An arginine, long, flexible and positively charged, sits beside a leucine at the end of a helix in the target, a DUF3263 domain-containing protein from Streptomycetaceae. The site also takes in a second helix and nearby loops. The binder is a nanobody, numbered sequentially along its chain. All structures and changes in binding described here are computed, and none is measured.

Target: MTVDTPDPAPSEDPDGQVGAPDPESDPDPEAGLSERDLAVLAVERRGWPGPGAKERAIRERLGLSPTRYYQQLNALLDDPRALEHDPVTVNRLRRIRDERRGRR

Starting nanobody: QVQLVESGGGLVQPRGSLRLSCAASGFTISDIFMSWYRQAPGKEREMVSTILNGGGYTNYSDSVKGRFTISRDNAKNTVYLHMNSLKPEDTAVYYCNADIPYEDPWGQGTQVTVSS

The predicted pose of the binder on its target:
Amino acid sequence: MTVDTPDPAPSEDPDGQVGAPDPESDPDPEAGLSERDLAVLAVERRGWPGPGAKERAIRERLGLSPTRYYQQLNALLDDPRALEHDPVTVNRLRRIRDERRGRR
Amino acid sequence: QVQLVESGGGLVQPRGSLRLSCAASGFTISDIFMSWYRQAPGKEREMVSTILNGGGYTNYSDSVKGRFTISRDNAKNTVYLHMNSLKPEDTAVYYCNADIPYEDPWGQGTQVTVSS
Repeated sequence: MTVDTPDPAPSEDPDGQVGAPDPESDPDPEAGLSERDLAVLAVERRGWPGPGAKERAIRERLGLSPTRYYQQLNALLDDPRALEHDPVTVNRLRRIRDERRGRR
Repeated sequence: QVQLVESGGGLVQPRGSLRLSCAASGFTISDIFMSWYRQAPGKEREMVSTILNGGGYTNYSDSVKGRFTISRDNAKNTVYLHMNSLKPEDTAVYYCNADIPYEDPWGQGTQVTVSS
């Protein structure tokens, strides 16, 4: 018996969901990480022209203060689910955090 | 060349509905923040709604929460704003914005007028 998972997350099919009961009413397709967690990782994944633009996006798009944002980001960097979801971003940020602390 | 084109505005009665479209070209809307803003005469441009196309995240201003819904169609490279229960206070030019580093593109806007 093969493990045939019927939910390959095709919910990102842009129009295929129109005729179904609204299953995209903001479910969490990344079991365990909240949608805000995923949005925080998306903010870190991108380039920003400067720190002001990033801070504005955090306030306007996420509705977070910089303090709350970085508290949440630090918790995410230690969350194995975040590492599983976006290992490139998480490992890069862990390395930057380690270098800033002078860790050996 | 990066471009955003809004459409779907018009004149509507109070408590009516409209669906705005923002067609993007020159980039794909996946994995970036796409937002709707609006500007009424004599007022500053304000955020209405935002969507992160990679993770399904949406956010709404308090003034439209429960009445407006932002959505996307990645195959058509288009973002929508479904506006229900419209009020005269929603009268404004509605603009689409894409959070692309160093470009910050905006569309030309589409007028929504809710008759009083």

Each step makes substitutions in the parent, the best design so far.

## Step 1: G56I/N97R

Binder G56 lies in CDR2 and N97 in CDR3. The starting design has no reliable placement on the target, so neither has known contacts. Does predicted binding go up, go down or stay flat after G56I/N97R?

It stays flat. The variant is equally hard to place, and the parent stays.

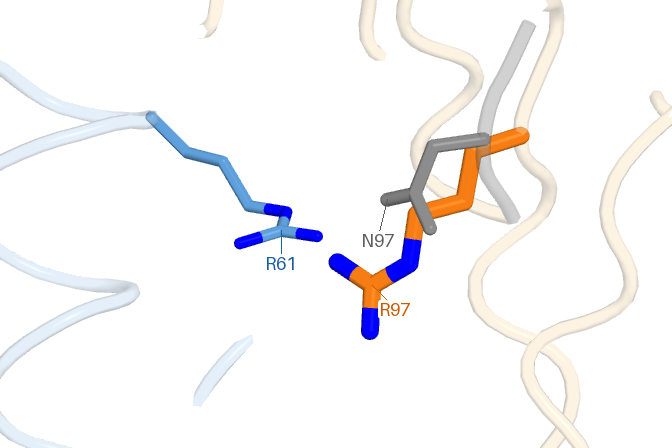
N97R near target R61, with the old side chain gray, the new one orange and target residues blue. Here and below, any dashes link polar atoms that lie close in one sampled model; the text goes by what most predictions agree on, which may be fewer bonds.

## Step 2: G55S/P101N

Binder G55 in CDR2 and P101 in CDR3 also lack assigned partners. How should G55S/P101N rank against the parent in predicted binding?

Above it, and both substitutions carry forward. The nanobody now settles into place, with S55 against target L38 and N101 hydrogen-bonded to the backbone of target G47. Either could be responsible.

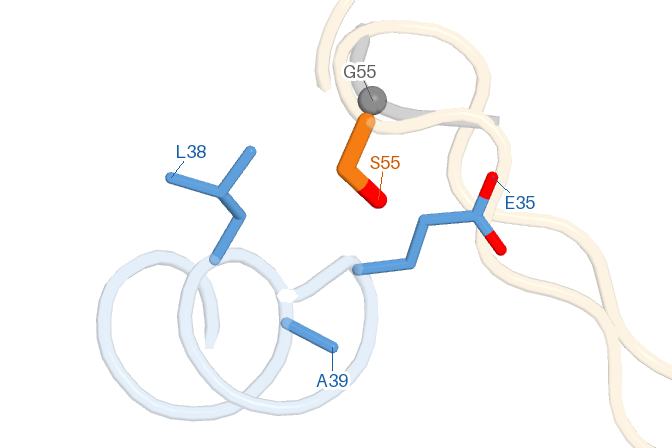
G55S with target E35, L38 and A39, the old binder laid onto the new pose.

## Step 3: S35Y/Y102M

Binder S35 in CDR1 hydrogen-bonds to target R61, while Y102 in CDR3 rests on target P49. Is S35Y/Y102M expected to increase affinity?

No, a decrease is expected. The pose becomes uncertain, and the two substitutions cannot be judged separately.

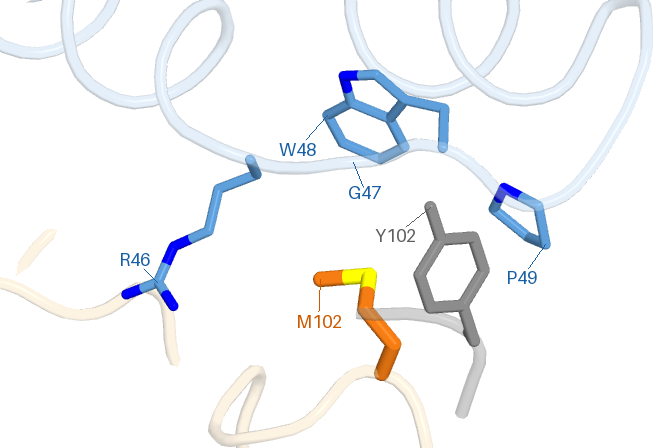
Y102M with target R46, G47, W48 and P49.

## Step 4: D99E/Y102N

Binder D99 in CDR3 forms a salt bridge with target R61, and Y102 lies on P49. Is D99E/Y102N predicted to be the better binder?

No, it is predicted comparable and is not kept. The longer E99 bridges to both R46 and R61, while N102 only grazes R46 and G47. Gains and losses may cancel.

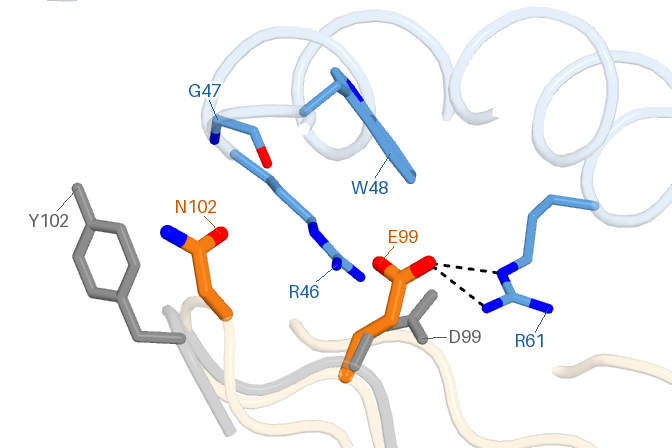
D99E/Y102N with target R46, G47, W48 and R61, the old binder laid onto the new pose.

## Step 5: Y57K

Binder Y57 in CDR2 lies against target E35, R36, A39 and L62 and hydrogen-bonds to the backbone of R61 and L62. Suppose Y57K were present: would the model give a poorer binder?

Yes, a far poorer one, with no dependable pose. Lysine probably cannot replace the ring's broad surface, and it brings positive charge toward target R36.

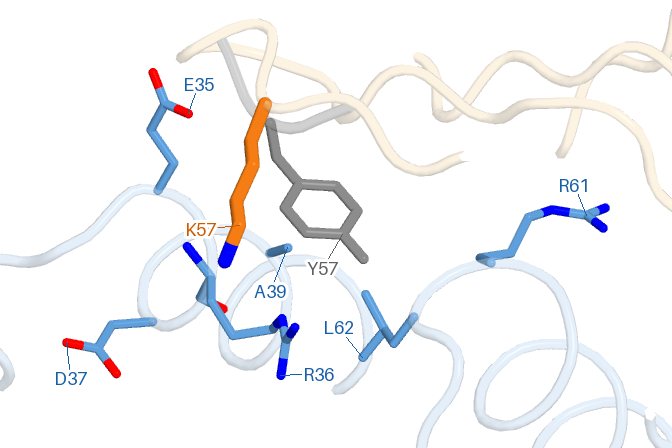
Y57K with target E35, R36, A39, R61 and L62, laid onto the parent's pose.

## Step 6: L52Y/Y57W

Binder L52 in CDR2 touches target A39 and A42, and Y57 spans E35, R36, A39 and L62. Is predicted binding up, down or flat after L52Y/Y57W?

Up by a large margin, making this the parent. Y52 adds contact with L38 and a hydrogen bond to R45. W57 covers the same residues as the tyrosine, without its backbone hydrogen bonds. Binder S55 also gains a hydrogen bond to the E35 backbone, and D99 a salt bridge with R46. Larger rings plausibly cover the alanine-bearing helix face better, though their shares are unresolved.

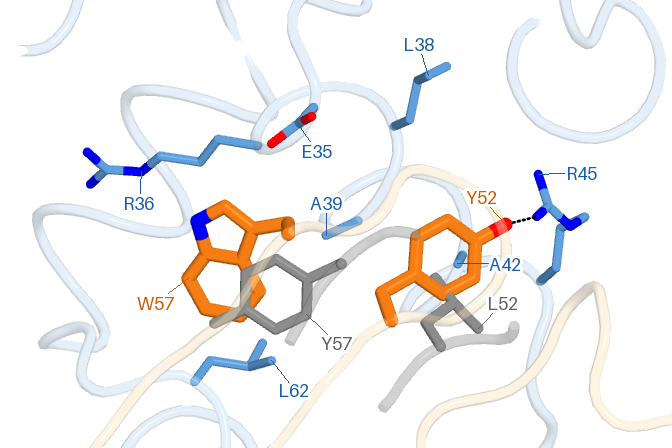
L52Y/Y57W with target E35, R36, L38, A39, A42, R45 and L62.

## Step 7: D104L

Binder D104 in CDR3 makes a salt bridge with target R46. Where should D104L rank in predicted binding?

Level with the parent, which stays. L104 finds no lasting partner, but binder D99 gains a backbone hydrogen bond to R46. The lost bridge appears dispensable.

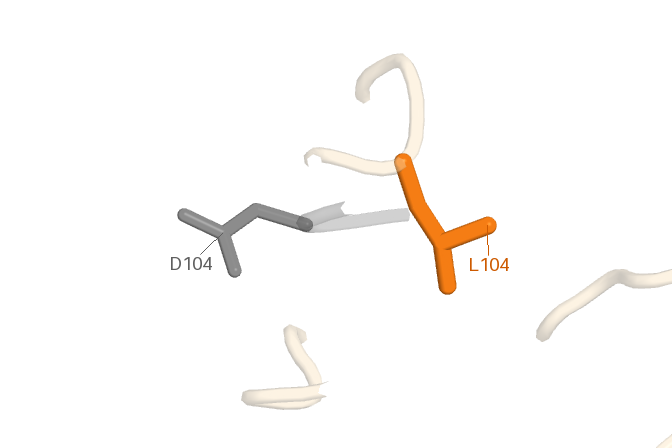
D104L, the old binder laid onto the new pose, with no target residue close enough to draw.

## Step 8: Y52I/N101T

Binder Y52 covers target L38, A39 and A42 and hydrogen-bonds to R45, while N101 brushes R46 and G47. Should Y52I/N101T raise the computed affinity?

No, a large decrease is expected, and the placement becomes unreliable. Isoleucine branches close to the backbone and may fit the helix poorly, but N101T could contribute.

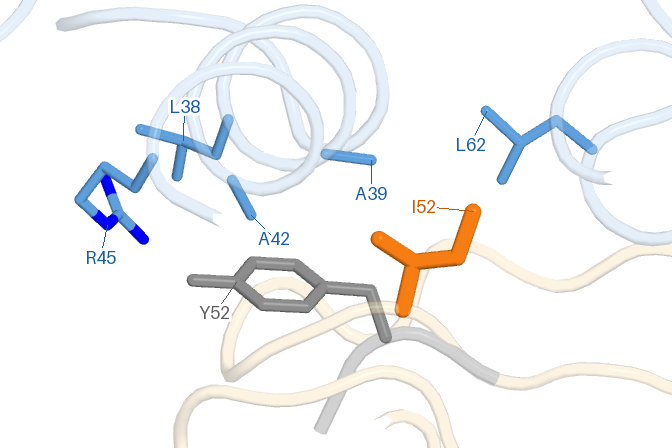
Y52I with target L38, A39, A42, R45 and L62, laid onto the parent's pose.

## Step 9: T50Q/Y52L

Binder T50 in CDR2 sits against target R61, and Y52 against L38, A39, A42 and R45. Is T50Q/Y52L predicted to bind better?

No, far worse, with no settled pose. Leucine occupied position 52 in an earlier parent that docked, so suspicion leans toward the longer glutamine crowding R61.

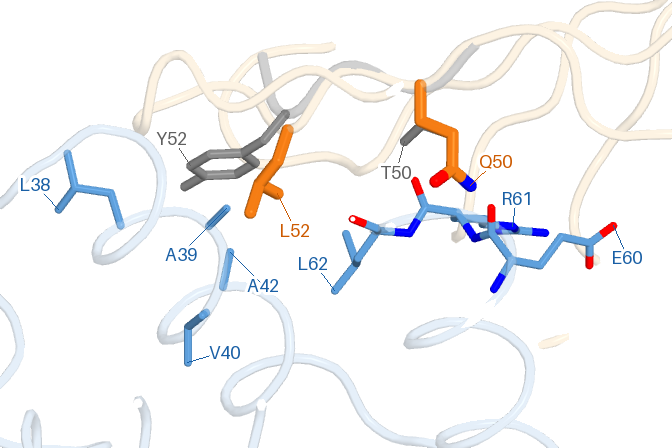
T50Q/Y52L with target L38, A39, A42, R61 and L62, laid onto the parent's pose.

## Step 10: S55F/N101K

Binder S55 touches target E35 and L38 and hydrogen-bonds to the E35 backbone. N101 lightly meets R46 and G47. With S55F/N101K, would predicted binding be poorer?

Yes, much poorer, and the pose is in doubt. Phenylalanine may be too bulky here, or lysine may be repelled by R46.

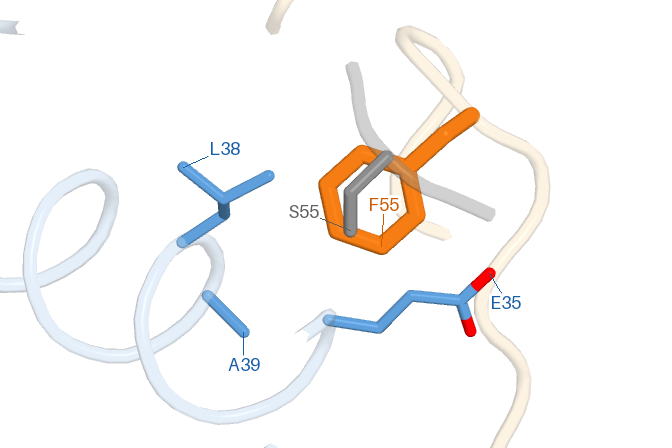
S55F with target E35, L38 and A39.

## Step 11: Y52A/D104F

Binder Y52 lies across target L38, A39 and A42 and reaches R45, while D104 pairs with R46. Does Y52A/D104F send predicted binding up, down or nowhere?

Far down, leaving no trustworthy pose. Since D104L was tolerated, the likelier cause is alanine leaving the helix face uncovered.

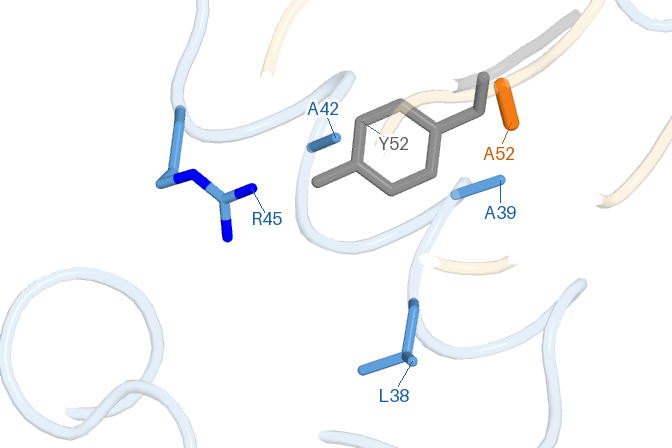
Y52A with target L38, A39, A42 and R45, laid onto the parent's pose.

## Step 12: N59V

Binder N59 in CDR2 hydrogen-bonds to the target's R61 backbone and touches L62. How should N59V rank in modelled binding?

Level with the parent, so it is not adopted. V59 rests on L62 and G63, and binder W57 gains a hydrogen bond to the L62 backbone. These contacts may offset the lost bond.

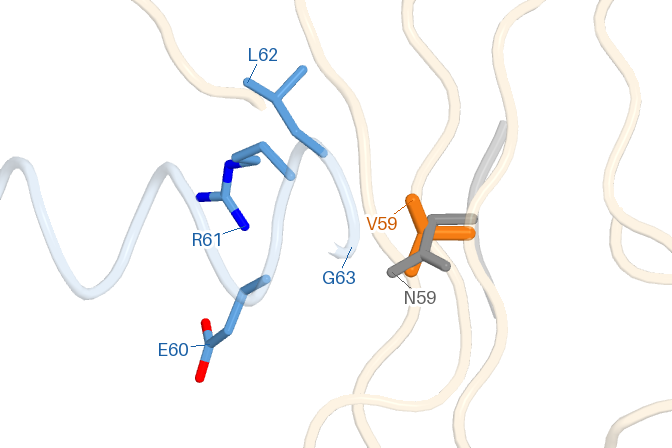
N59V with target E60, R61, L62 and G63.

## Step 13: T50E/S55N

Binder T50 contacts target R61, and S55 nestles against E35 and L38. Is an increase in affinity expected from T50E/S55N?

No, a steep decrease is expected, and the nanobody cannot be reliably placed. Glutamate might seem a natural partner for R61, but either larger side chain could disturb the fit.

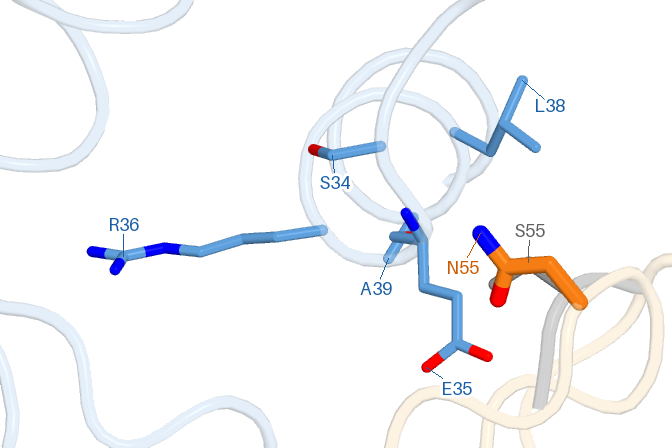
S55N with target E35, R36, L38 and A39, laid onto the parent's pose.

## Step 14: Y52L/I100T

Binder Y52 meets target L38, A39, A42 and R45, while I100 in CDR3 skims R46. Is Y52L/I100T the better binder in the prediction?

No, it is comparable, and the parent stays. L52 keeps A39 and A42, T100 still skims R46, and hydrogen bonds rearrange elsewhere. Unless T100 compensates, leucine seems adequate at 52, which points toward W57 in step 6 and against Q50 in step 9.

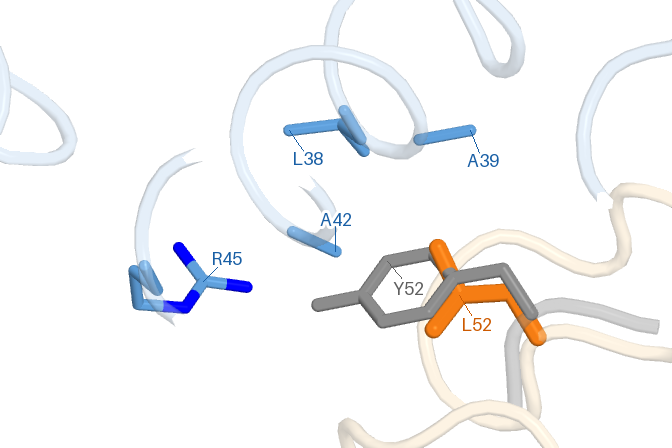
Y52L with target L38, A39, A42 and R45.

## Step 15: S55N

Binder S55 lies against target E35 and L38, hydrogen-bonded to the E35 backbone. Would S55N alone make a poorer binder in the model?

Yes, a far poorer one. N55 keeps the hydrogen bond, yet both it and binder Y52 lose touch with L38. Serine's small size probably lets the loop sit close to the helix. This substitution could by itself account for step 13.

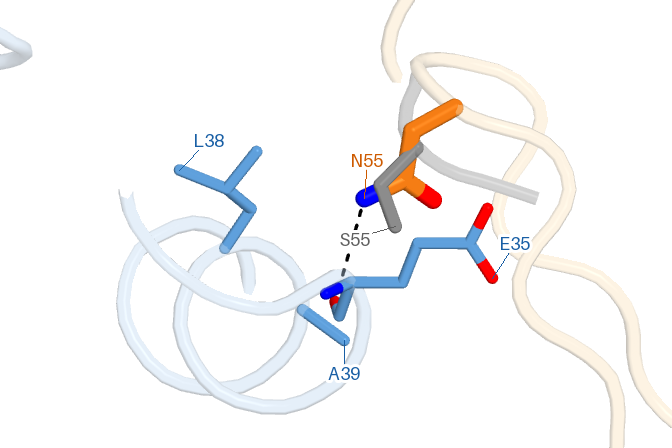
S55N with target E35, L38 and A39.

## Step 16: F33I/G56D

Binder F33 in CDR1 contacts target A39, A42, V43 and L62, while G56 just reaches E35. After F33I/G56D, is predicted binding up, down or flat?

Sharply down, with an uncertain pose. Isoleucine may underfill the nonpolar patch, and aspartate may be repelled by E35.

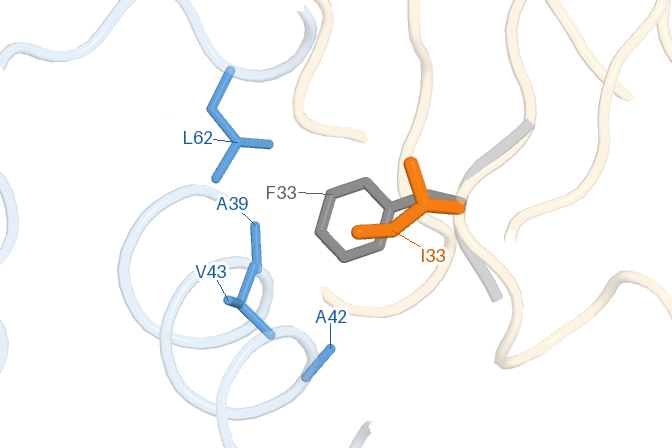
F33I with target A39, A42, V43 and L62, laid onto the parent's pose.

## Step 17: F33I/E103W

Binder F33 covers target A39, A42, V43 and L62, whereas E103 in CDR3 has no stable partner. Where should F33I/E103W rank in predicted binding?

Far below the parent, again without a firm placement. F33I is common to this step and the previous one, which suggests that the ring matters, although it is never changed alone.

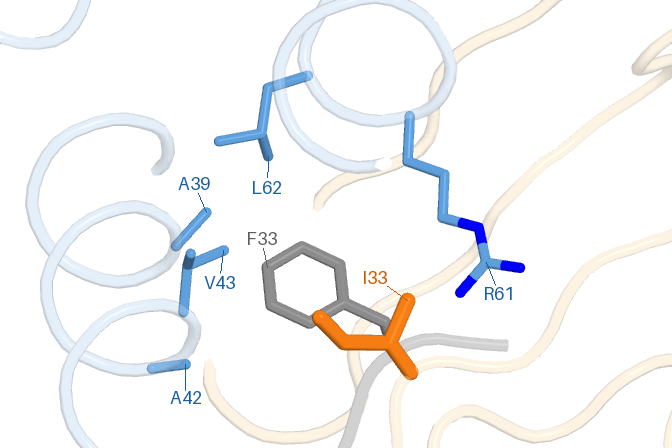
F33I with target A39, A42, V43, R61 and L62.

## Step 18: S35Y

In this parent, binder S35 makes only glancing contact with target R61. Is S35Y expected to increase affinity?

Yes, an increase is expected, and it becomes the parent. Y35 lies against R61 and L62, while binder T50 shifts onto L62 and W57 reaches L64. The ring probably fills space that serine left open. The loss in step 3 may therefore reflect Y102M or the different parent.

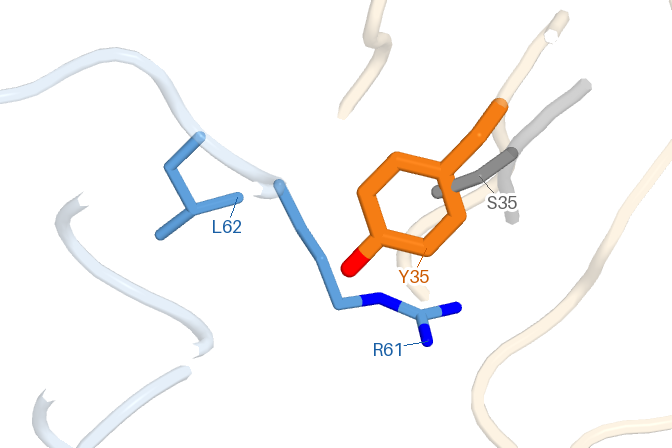
S35Y with target R61 and L62.

## Step 19: Y35I/S55L

Binder Y35 rests on target R61 and L62, and S55 on E35 and L38. Is Y35I/S55L predicted to bind better?

No, far worse. I35 keeps R61 but loses L62, and L55 hardly reaches E35, without serine's hydrogen bond. Both changes plausibly loosen the fit.

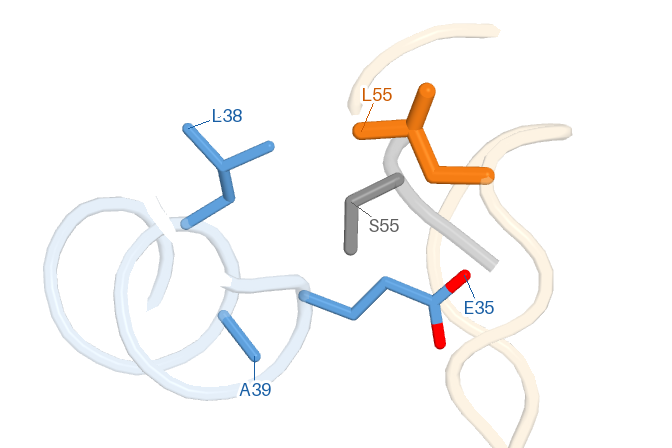
S55L with target E35, L38 and A39.

## What this target wants

The best design comes from step 18. It carries S35Y/L52Y/G55S/Y57W/P101N and is predicted to bind far better than the start, with a confidently modelled interface.

Final nanobody: QVQLVESGGGLVQPRGSLRLSCAASGFTISDIFMYWYRQAPGKEREMVSTIYNGSGWTNYSDSVKGRFTISRDNAKNTVYLHMNSLKPEDTAVYYCNADINYEDPWGQGTQVTVSS

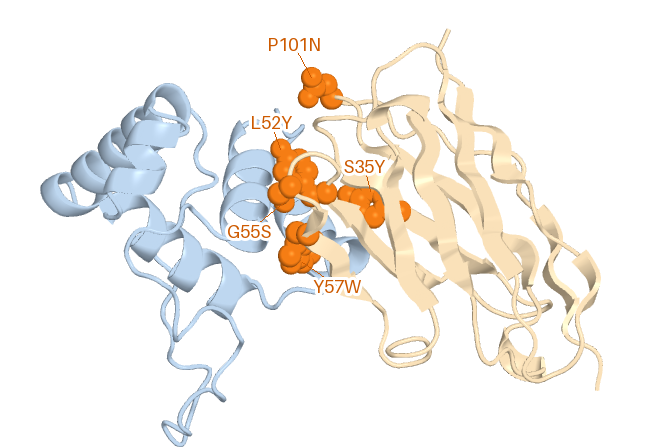
The final complex, target pale blue and binder pale orange, with side chains that differ from the start as orange spheres.

The predictions favor aromatic cover for the nonpolar surface formed by target L38, A39, A42, V43 and L62. That means phenylalanine at binder position 33, tyrosine at 35, tryptophan at 57, and tyrosine or perhaps leucine at 52. They also favor a small serine at 55, hydrogen-bonded to the target's E35 backbone, and threonine at 50 beside R61 and L62.

Around this core, binder D31, D99 and D104 pair with target R45, R46 and R61 respectively. These charges suit the site, although D104 appears replaceable in an earlier parent, as does N59.

The clearest things to avoid are lysine at 57 and asparagine at 55. On the weaker evidence of paired substitutions, the predictions also disfavor bulky residues at 55, longer ones at 50, isoleucine at 33 or 35, and alanine or isoleucine at 52.